Sequence changes in a nanobody designed against a CsoR family repressor

Target, a copper-sensing transcriptional repressor of the CsoR family from Bacillota: MEKELTHEKMHELGAAHTHTHKETKAVLNRMSKIIGHMEAVKTMVENGRDCSEVLIQLAAVKSAIGGVSRVILKDHIDHCIVDAVRENDTEAIEELKKAIDKFL

Starting binder, a nanobody (VHH): EVQLVESGGGVVQPGGSLRLSCAASGFTSNDYTMYWYRQAAGIERELIASIIDEGGAYYVDSVKGRFTISRDNSENTMYLQMNSLRAEDTGLYYCAAGYYSDLGSDDPDDYDYWGQGTLVTVSS

Folding the sequences together gives this model.
């Protein structure tokens, strides 16, 4: 049946998740940079740095969280799109498009 | 063009000290973060310290209390003072830097600039 071939292809894609180690490491590195930046801003506050300077740095942290969230969402979309296309599931594709719009 | 050049690596005994330097050039503003990464043989490089300015430093737990990052914006140079060195500190130390505005990039790849690395060997 067509589903057995699709199932085997899904397993191959699951096995291909091994190569996502690089993508996971990139996400973890971005997260580490965000954590480090936030810790550095915390130190600025403790040292009485000017409020406008702190807010500029907090805006950078907020933007960085958005960036890593977009990377994670794109990776999730890639996995969902492969399954939805193989099964010709147009409703799942439309739901994914709506989720993307809400996030972006 | 942005360039980062590390120096100060060498061979030391356990318990010794080294001071690494990273000279930066080509940045169009001072609105960038500087980083030290470490890469041991057979391991992917890891962030160990970062600094946004003289008052905003971060360290991972394994180096906290032993390493001190500092930054001299007038010389465009970052330093890493490494004290109480251990055999496990052996590795290639990279300087990296990136603009604050690039932290939120839509590109999933890092936009950091990288130096060539300087080797630190702690021989027991």
């Amino acid at each position: 049946m067509e589903k057995e071939l699709t199932h085997e292809k899904m397993h191959e894609l699951g096995a291909a998740h091994t190569h996502t180690h690089k993508e996971t490491k990139a996400v973890l590195n971005r997260m580490s940079k965000i954590i480090g930046h936030m810790e550095a801003v915390k130190t600025m506050v403790e040292n009485g740095r000017d409020c406008s300077e702190v807010l500029i740095q907090l805006a950078a942290v907020k933007s960085a969280i958005g960036g890593v969230s977009r990377v994670i969402l794109k990776d999730h979309i890639d996995h969902c799109i492969v399954d939805a296309v193989r099964e010709n599931d147009t409703e799942a594709i439309e739901e994914l498009k709506k989720a993307i719009d809400k996030f972006l | 063009e942005v360039q980062l050049v590390e120096s100060g690596g060498g061979v030391v005994q356990p318990g010794g000290s080294l001071r690494l330097s990273c000279a930066a050039s080509g940045f169009t503003s001072n609105d960038y973060t500087m980083y030290w990464y470490r890469q041991a043989a057979g391991i992917e490089r890891e962030l160990i310290a970062s600094i946004i300015d003289e008052g905003g430093a971060y360290y991972v737990d394994s180096v906290k209390g032993r390493f001190t990052i500092s930054r001299d914006n007038s010389e465009n140079t970052m330093y890493l003072q490494m004290n109480s060195l251990r055999a496990e500190d052996t590795g290639l130390y990279y300087c990296a830097a990136g603009y604050y505005s690039d932290l939120g990039s839509d590109d999933p790849d890092d936009y950091d600039y990288w130096g060539q690395g300087t080797l630190v060997t702690v021989s027991s």

The site was largely helical. It included the basic target residues K25, R30, K33, R70 and K74, a less polar patch around G36, A40 and M44, a stretch from I56 to G67, and R49 in a loop. Numbering is sequential along each chain and follows no antibody scheme. All structures and effects on binding were predicted, not measured. Each mutant was built on and compared with the template, the best design up to that point.

The first mutant carried D53→V in CDR2, where the aspartate formed a salt bridge with target R49. Swapped into the template, the change was predicted to impair binding. No reliable pose emerged, but valine cannot pair with arginine, so the lost charge was a likely cause.

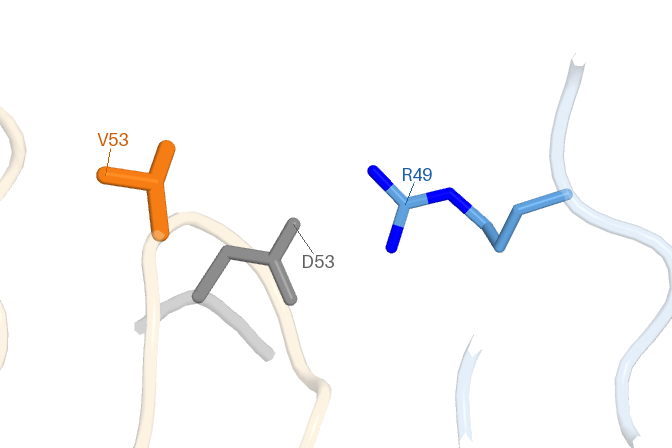
D53→V beside target R49, with the old side chain in gray, the new one in orange and target residues in blue. Here and below, any dashes link polar atoms that lie close in one sampled model; the description keeps to bonds found in a majority of the models.

Y35→Q in CDR1 was combined with G104→H in CDR3. The tyrosine lay against target K33, and the glycine grazed target R30, S63, A64 and G67. The modelled complex was far looser than with the template. The binder could not be placed with confidence; loss of the aromatic ring, crowding by histidine, or both may have been responsible.

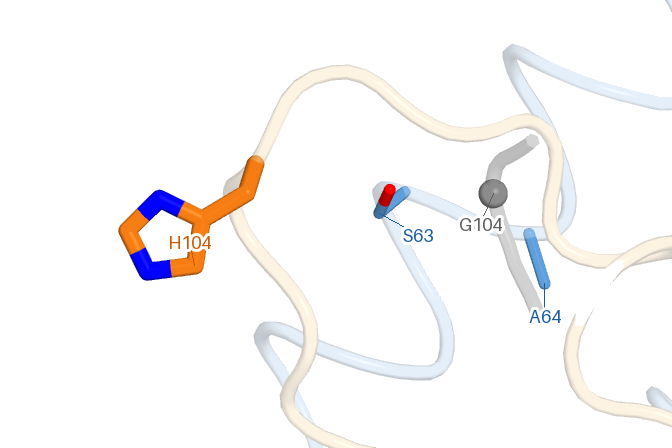
G104→H near target S63 and A64, with the mutant laid onto the template's pose.

G55→F and G104→S replaced two glycines, the first in CDR2 and lightly touching target A40, T43, M44, N47 and R49, the second close to target S63 and A64. Under these changes, predicted binding was worse. The pose was uncertain, and either position may have lacked room for its new side chain.

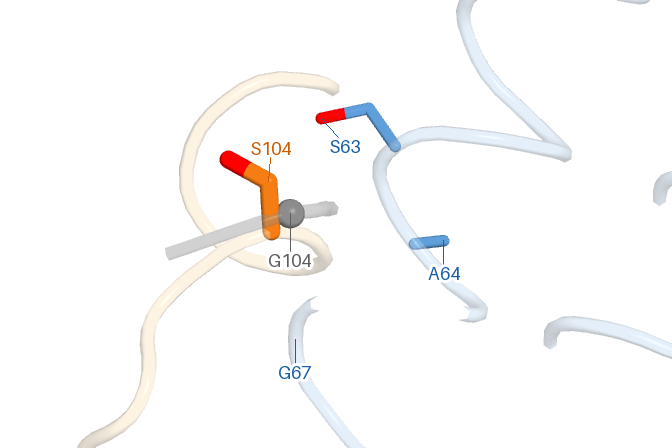
G104→S with target S63, A64 and G67.

T33→V altered a CDR1 threonine that skimmed target H37, and G55→E replaced the glycine near target R49. For binding, the pair was predicted to be beneficial, and this mutant became the template. V33 remained at the fringe of H37, whereas E55 formed a salt bridge with R49. Binder Y100 gained a hydrogen bond to target Q57 and lost its packing against H37. A second carboxylate beside the arginine plausibly helped, although neither change was tested alone.

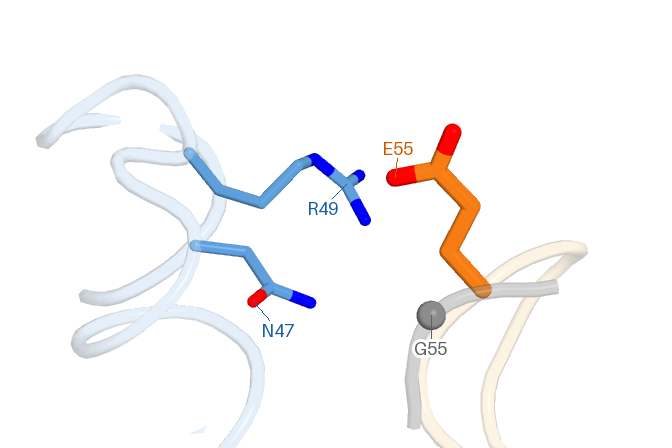
G55→E with target N47 and R49.

Y35→A removed the ring resting on target K33, while P108→L replaced a CDR3 proline in faint contact with target A26 and V71. The prediction placed this mutant far below the template. It yielded no dependable pose. Both mutants lacking Y35 had thus fared very poorly, suggesting that the ring mattered, but each carried a second change.

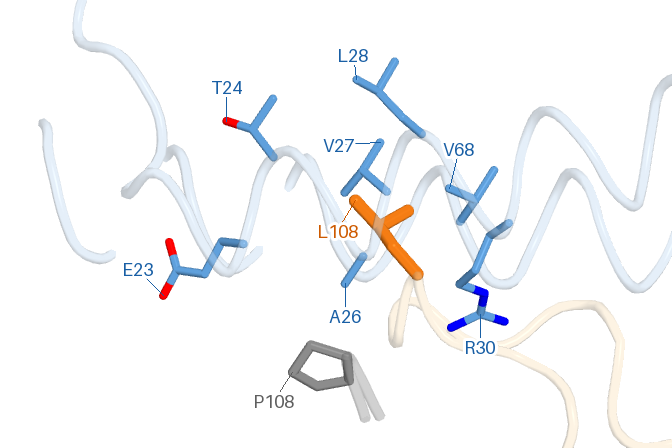
P108→L near target A26, V27 and R30, with the mutant laid onto the template's pose.

G98→E altered a CDR3 position with no consistent target contact. Introduced into the template, it left predicted binding about the same and was not kept. E98 formed a salt bridge with target K33, but binder L103 lost its backbone hydrogen bond to target R30, so gain and loss may have cancelled.

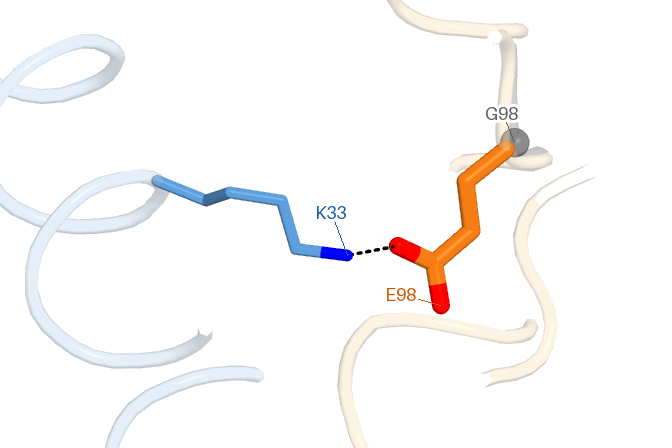
G98→E with target K33.

Y100→F and S105→G both lay in CDR3. The tyrosine packed against target Q57 and A60 and hydrogen-bonded to Q57, while the serine made a backbone hydrogen bond to target R30. The resulting complex was expected to be looser than with the template. F100 retained only the packing against Q57, and G105 kept the backbone bond. Glycine may have made the loop too flexible, though the two effects were not separated.

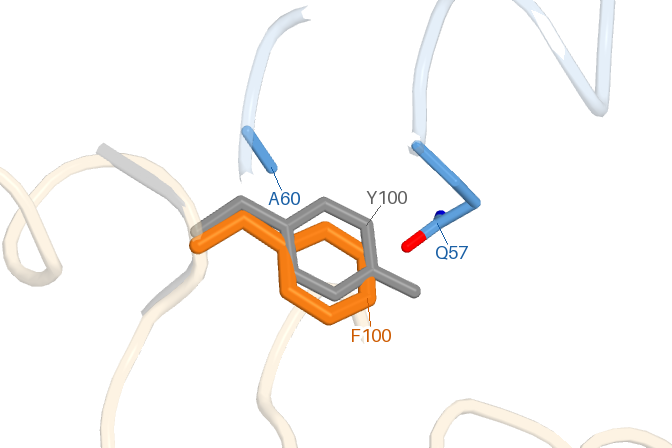
Y100→F with target Q57 and A60.

D106→T replaced a CDR3 aspartate that leaned on target R70 and formed a salt bridge with target K74. Under this change, computed binding was essentially unaffected, and the template was retained. T106 packed against target R70, V71 and K74 and hydrogen-bonded to K74, while binder Y111 came to rest on target R30. These contacts probably made up for the missing charge.

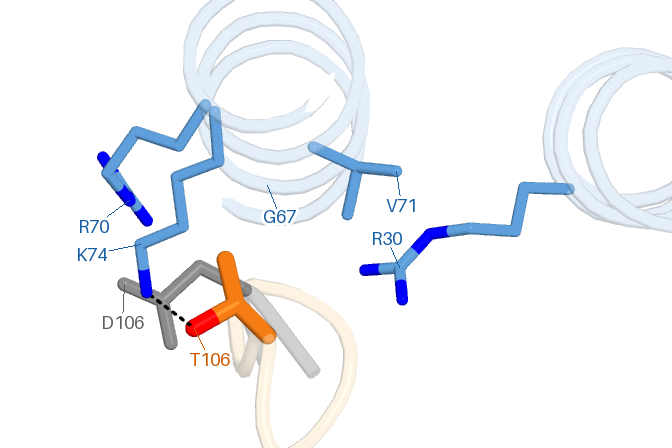
D106→T with target R30, G67, R70, V71 and K74.

Y58→L replaced a CDR2 ring lying over target G36 and E39. In the prediction, the change was detrimental to binding. Leucine reached the same two residues, but binder L47 lost contact with target K33. A flat ring may cover the helix surface exposed at a glycine better than a branched side chain does.

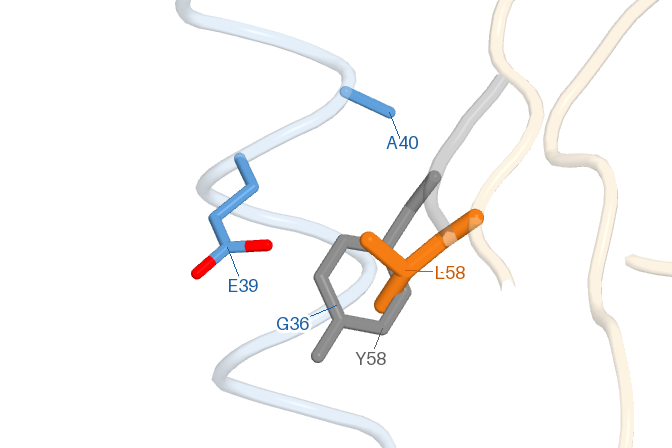
Y58→L with target G36, E39 and A40.

L103→I and D110→W were made together in CDR3. The leucine touched target A64 and made a backbone hydrogen bond to target R30, and the aspartate formed a salt bridge with target K33. The calculation put this mutant far below the template. I103 still met A64 but lost the hydrogen bond, and W110 only brushed R30 and K33. Binder Y58 gained contact with target I35, while binder L47 parted from K33. Weakened polar anchoring at R30 and K33 was a plausible cause, with neither change isolated.

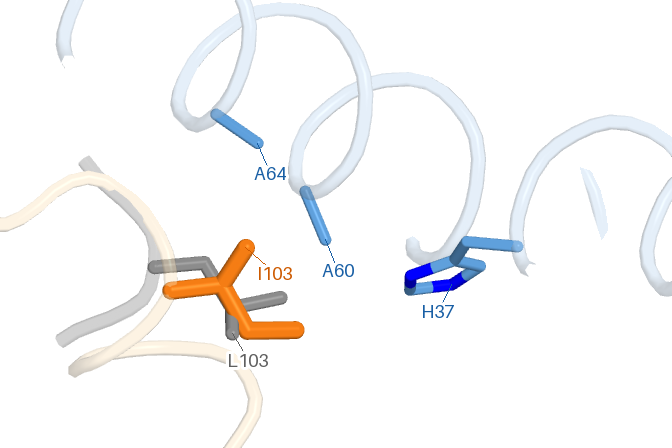
L103→I with target H37, A60 and A64.

S105→M replaced the serine that made a backbone hydrogen bond to target R30. Placed in the template, it was predicted to impair binding severely. That bond survived, but the surrounding contacts shifted: R30 lost its backbone bond with binder L103, gained one with binder D106 and met binder P108. In the framework, Y37 switched its hydrogen bond from target N29 to K33, and L47 left target S32. The longer side chain may have disturbed how CDR3, and with it the framework, sat on the target.

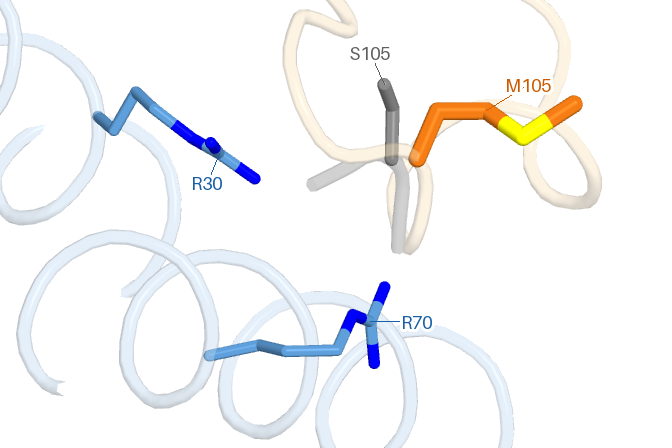
S105→M with target R30 and R70.

I52→T and E55→Q altered CDR2, where the isoleucine packed against target H37, A40 and Q57 and the glutamate paired with target R49. The complex was predicted to be far looser than with the template. No trustworthy pose was obtained. The mutant gave up both nonpolar bulk and a negative charge, and either loss could have contributed.

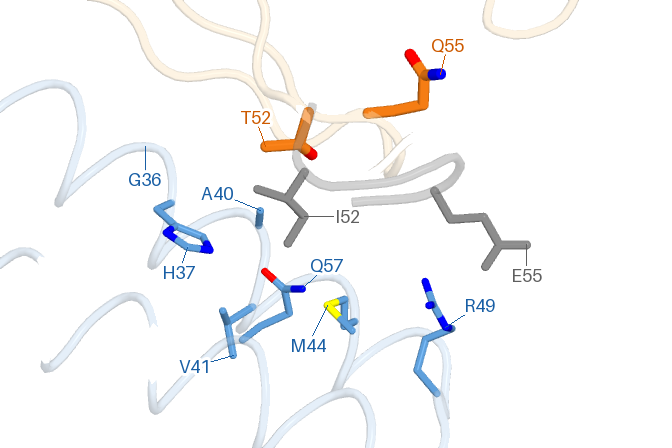
I52→T and E55→Q with target residues including H37, A40, R49 and Q57.

Y100→K removed the ring that contacted target Q57 and A60, together with its hydrogen bond to Q57. Under this change, modelled binding was about the same, and tyrosine was kept. K100 scarcely reached Q57, but binder Y111 gained packing against target R30 and a hydrogen bond to target K33. The tyrosine therefore appeared replaceable, which pointed to S105→G as the likelier liability in the earlier Y100→F mutant.

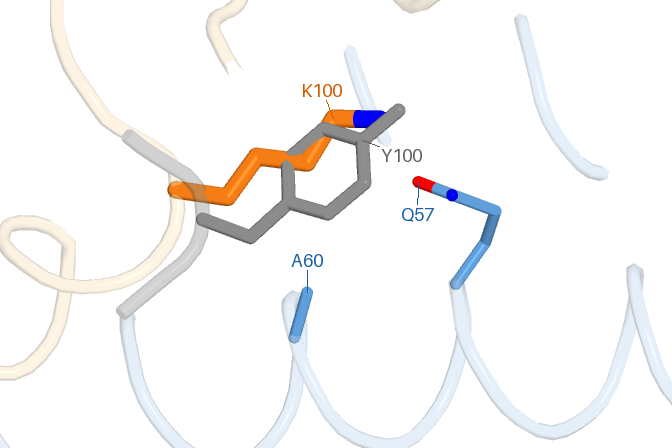
Y100→K with target Q57 and A60.

G56→A added a methyl group at a CDR2 position that only just reached target A40. The change was computed to be beneficial for binding, and this mutant became the template. A56 packed against target A40 and M44, probably filling a small space over these nonpolar side chains.

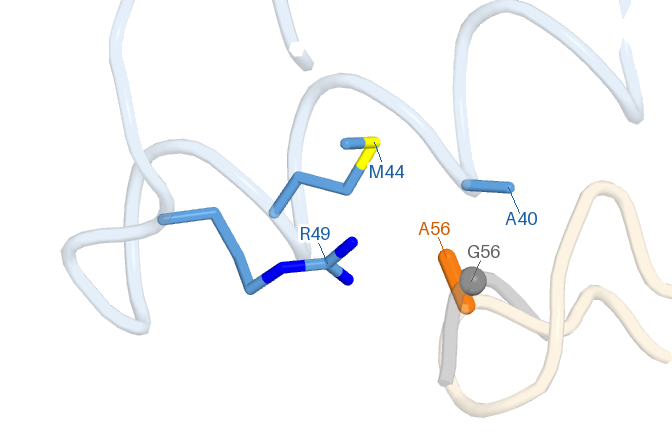
G56→A with target A40, M44 and R49.

S50→T enlarged a CDR2 serine in marginal contact with target G36. The prediction placed it about level with the template, and it was not carried forward. T50 packed against G36, binder I52 reached target V41, and binder G104 gained a backbone hydrogen bond to target S63. The contacts did not explain why no benefit followed.

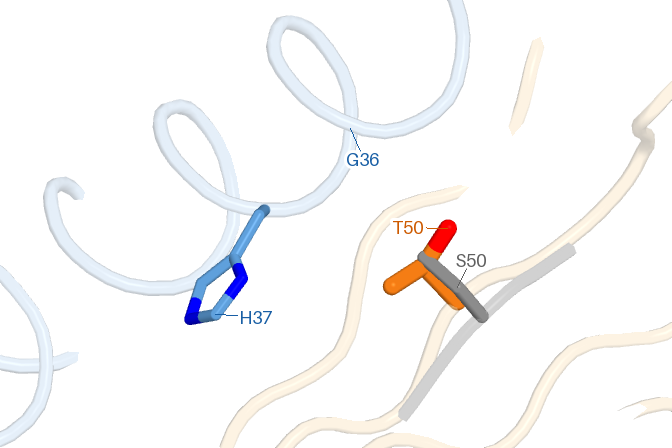
S50→T with target G36 and H37.

S29→F replaced a CDR1 serine with no stable contact to the target. Swapped into the template, it was expected to impair binding. F29 likewise made no lasting contact. Binder V33 settled against target H37, and binder Y35 gained packing against target G36 and a hydrogen bond to the backbone of target K33. Meanwhile, framework Y37 lost its hydrogen bond to target N29, and framework E44 and L47 lost their packing against target K25 and S32. The effect was presumably indirect, through a shift in the binder's seating.

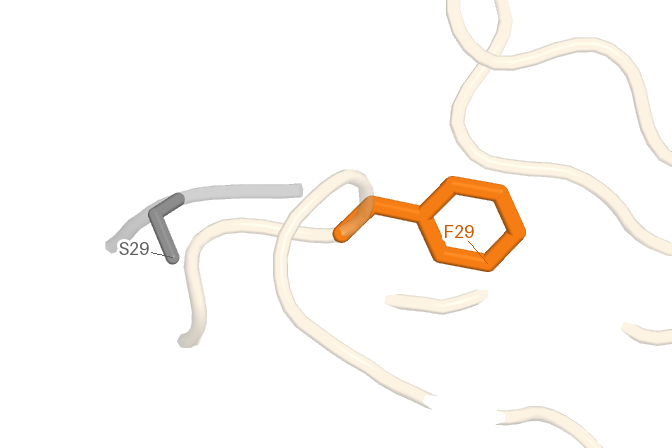
S29→F with the template laid onto the mutant's pose and no target residue near enough to draw.

The best design overall carried T33→V, G55→E and G56→A: EVQLVESGGGVVQPGGSLRLSCAASGFTSNDYVMYWYRQAAGIERELIASIIDEEAAYYVDSVKGRFTISRDNSENTMYLQMNSLRAEDTGLYYCAAGYYSDLGSDDPDDYDYWGQGTLVTVSS

Its predicted binding was far better than that of the starting design, and its interface was modelled with moderate confidence.

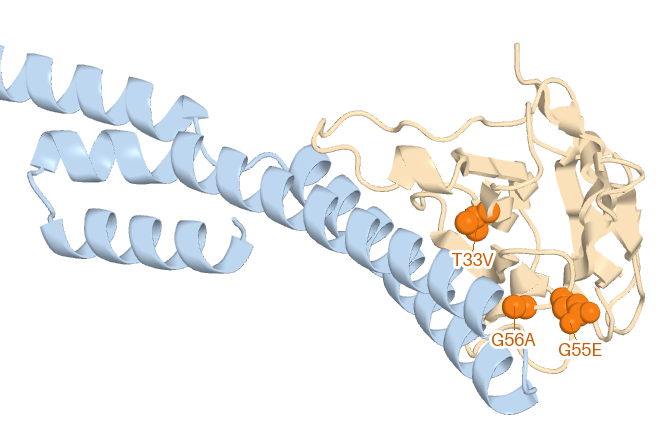
The whole final complex, with the target in pale blue, the binder in pale orange and the side chains that differ from the start as orange spheres.

Overall, the predictions favored a binder whose CDR2 offered acidic residues at positions 53 and 55 to target R49. Beside these, they favored nonpolar I52 and a small A56 over the patch around target A40, and an aromatic ring at 58 over target G36. Target K33 was met by binder Y35 and by CDR3 aspartate, D112 in the final model. Target R30 was held by backbone hydrogen bonds from binder L103, S105 and D107, with serine preferred at 105, and framework Y37, E44 and L47 extended the interface along the same helix. Binder positions 50, 98, 100 and 106 each tolerated a substitution without gain. The predictions disfavored valine at 53, leucine at 58, methionine at 105 and phenylalanine at 29. Replacing binder Y35, I52, L103, G104, P108 or D110 also looked risky, although that evidence came only from paired changes.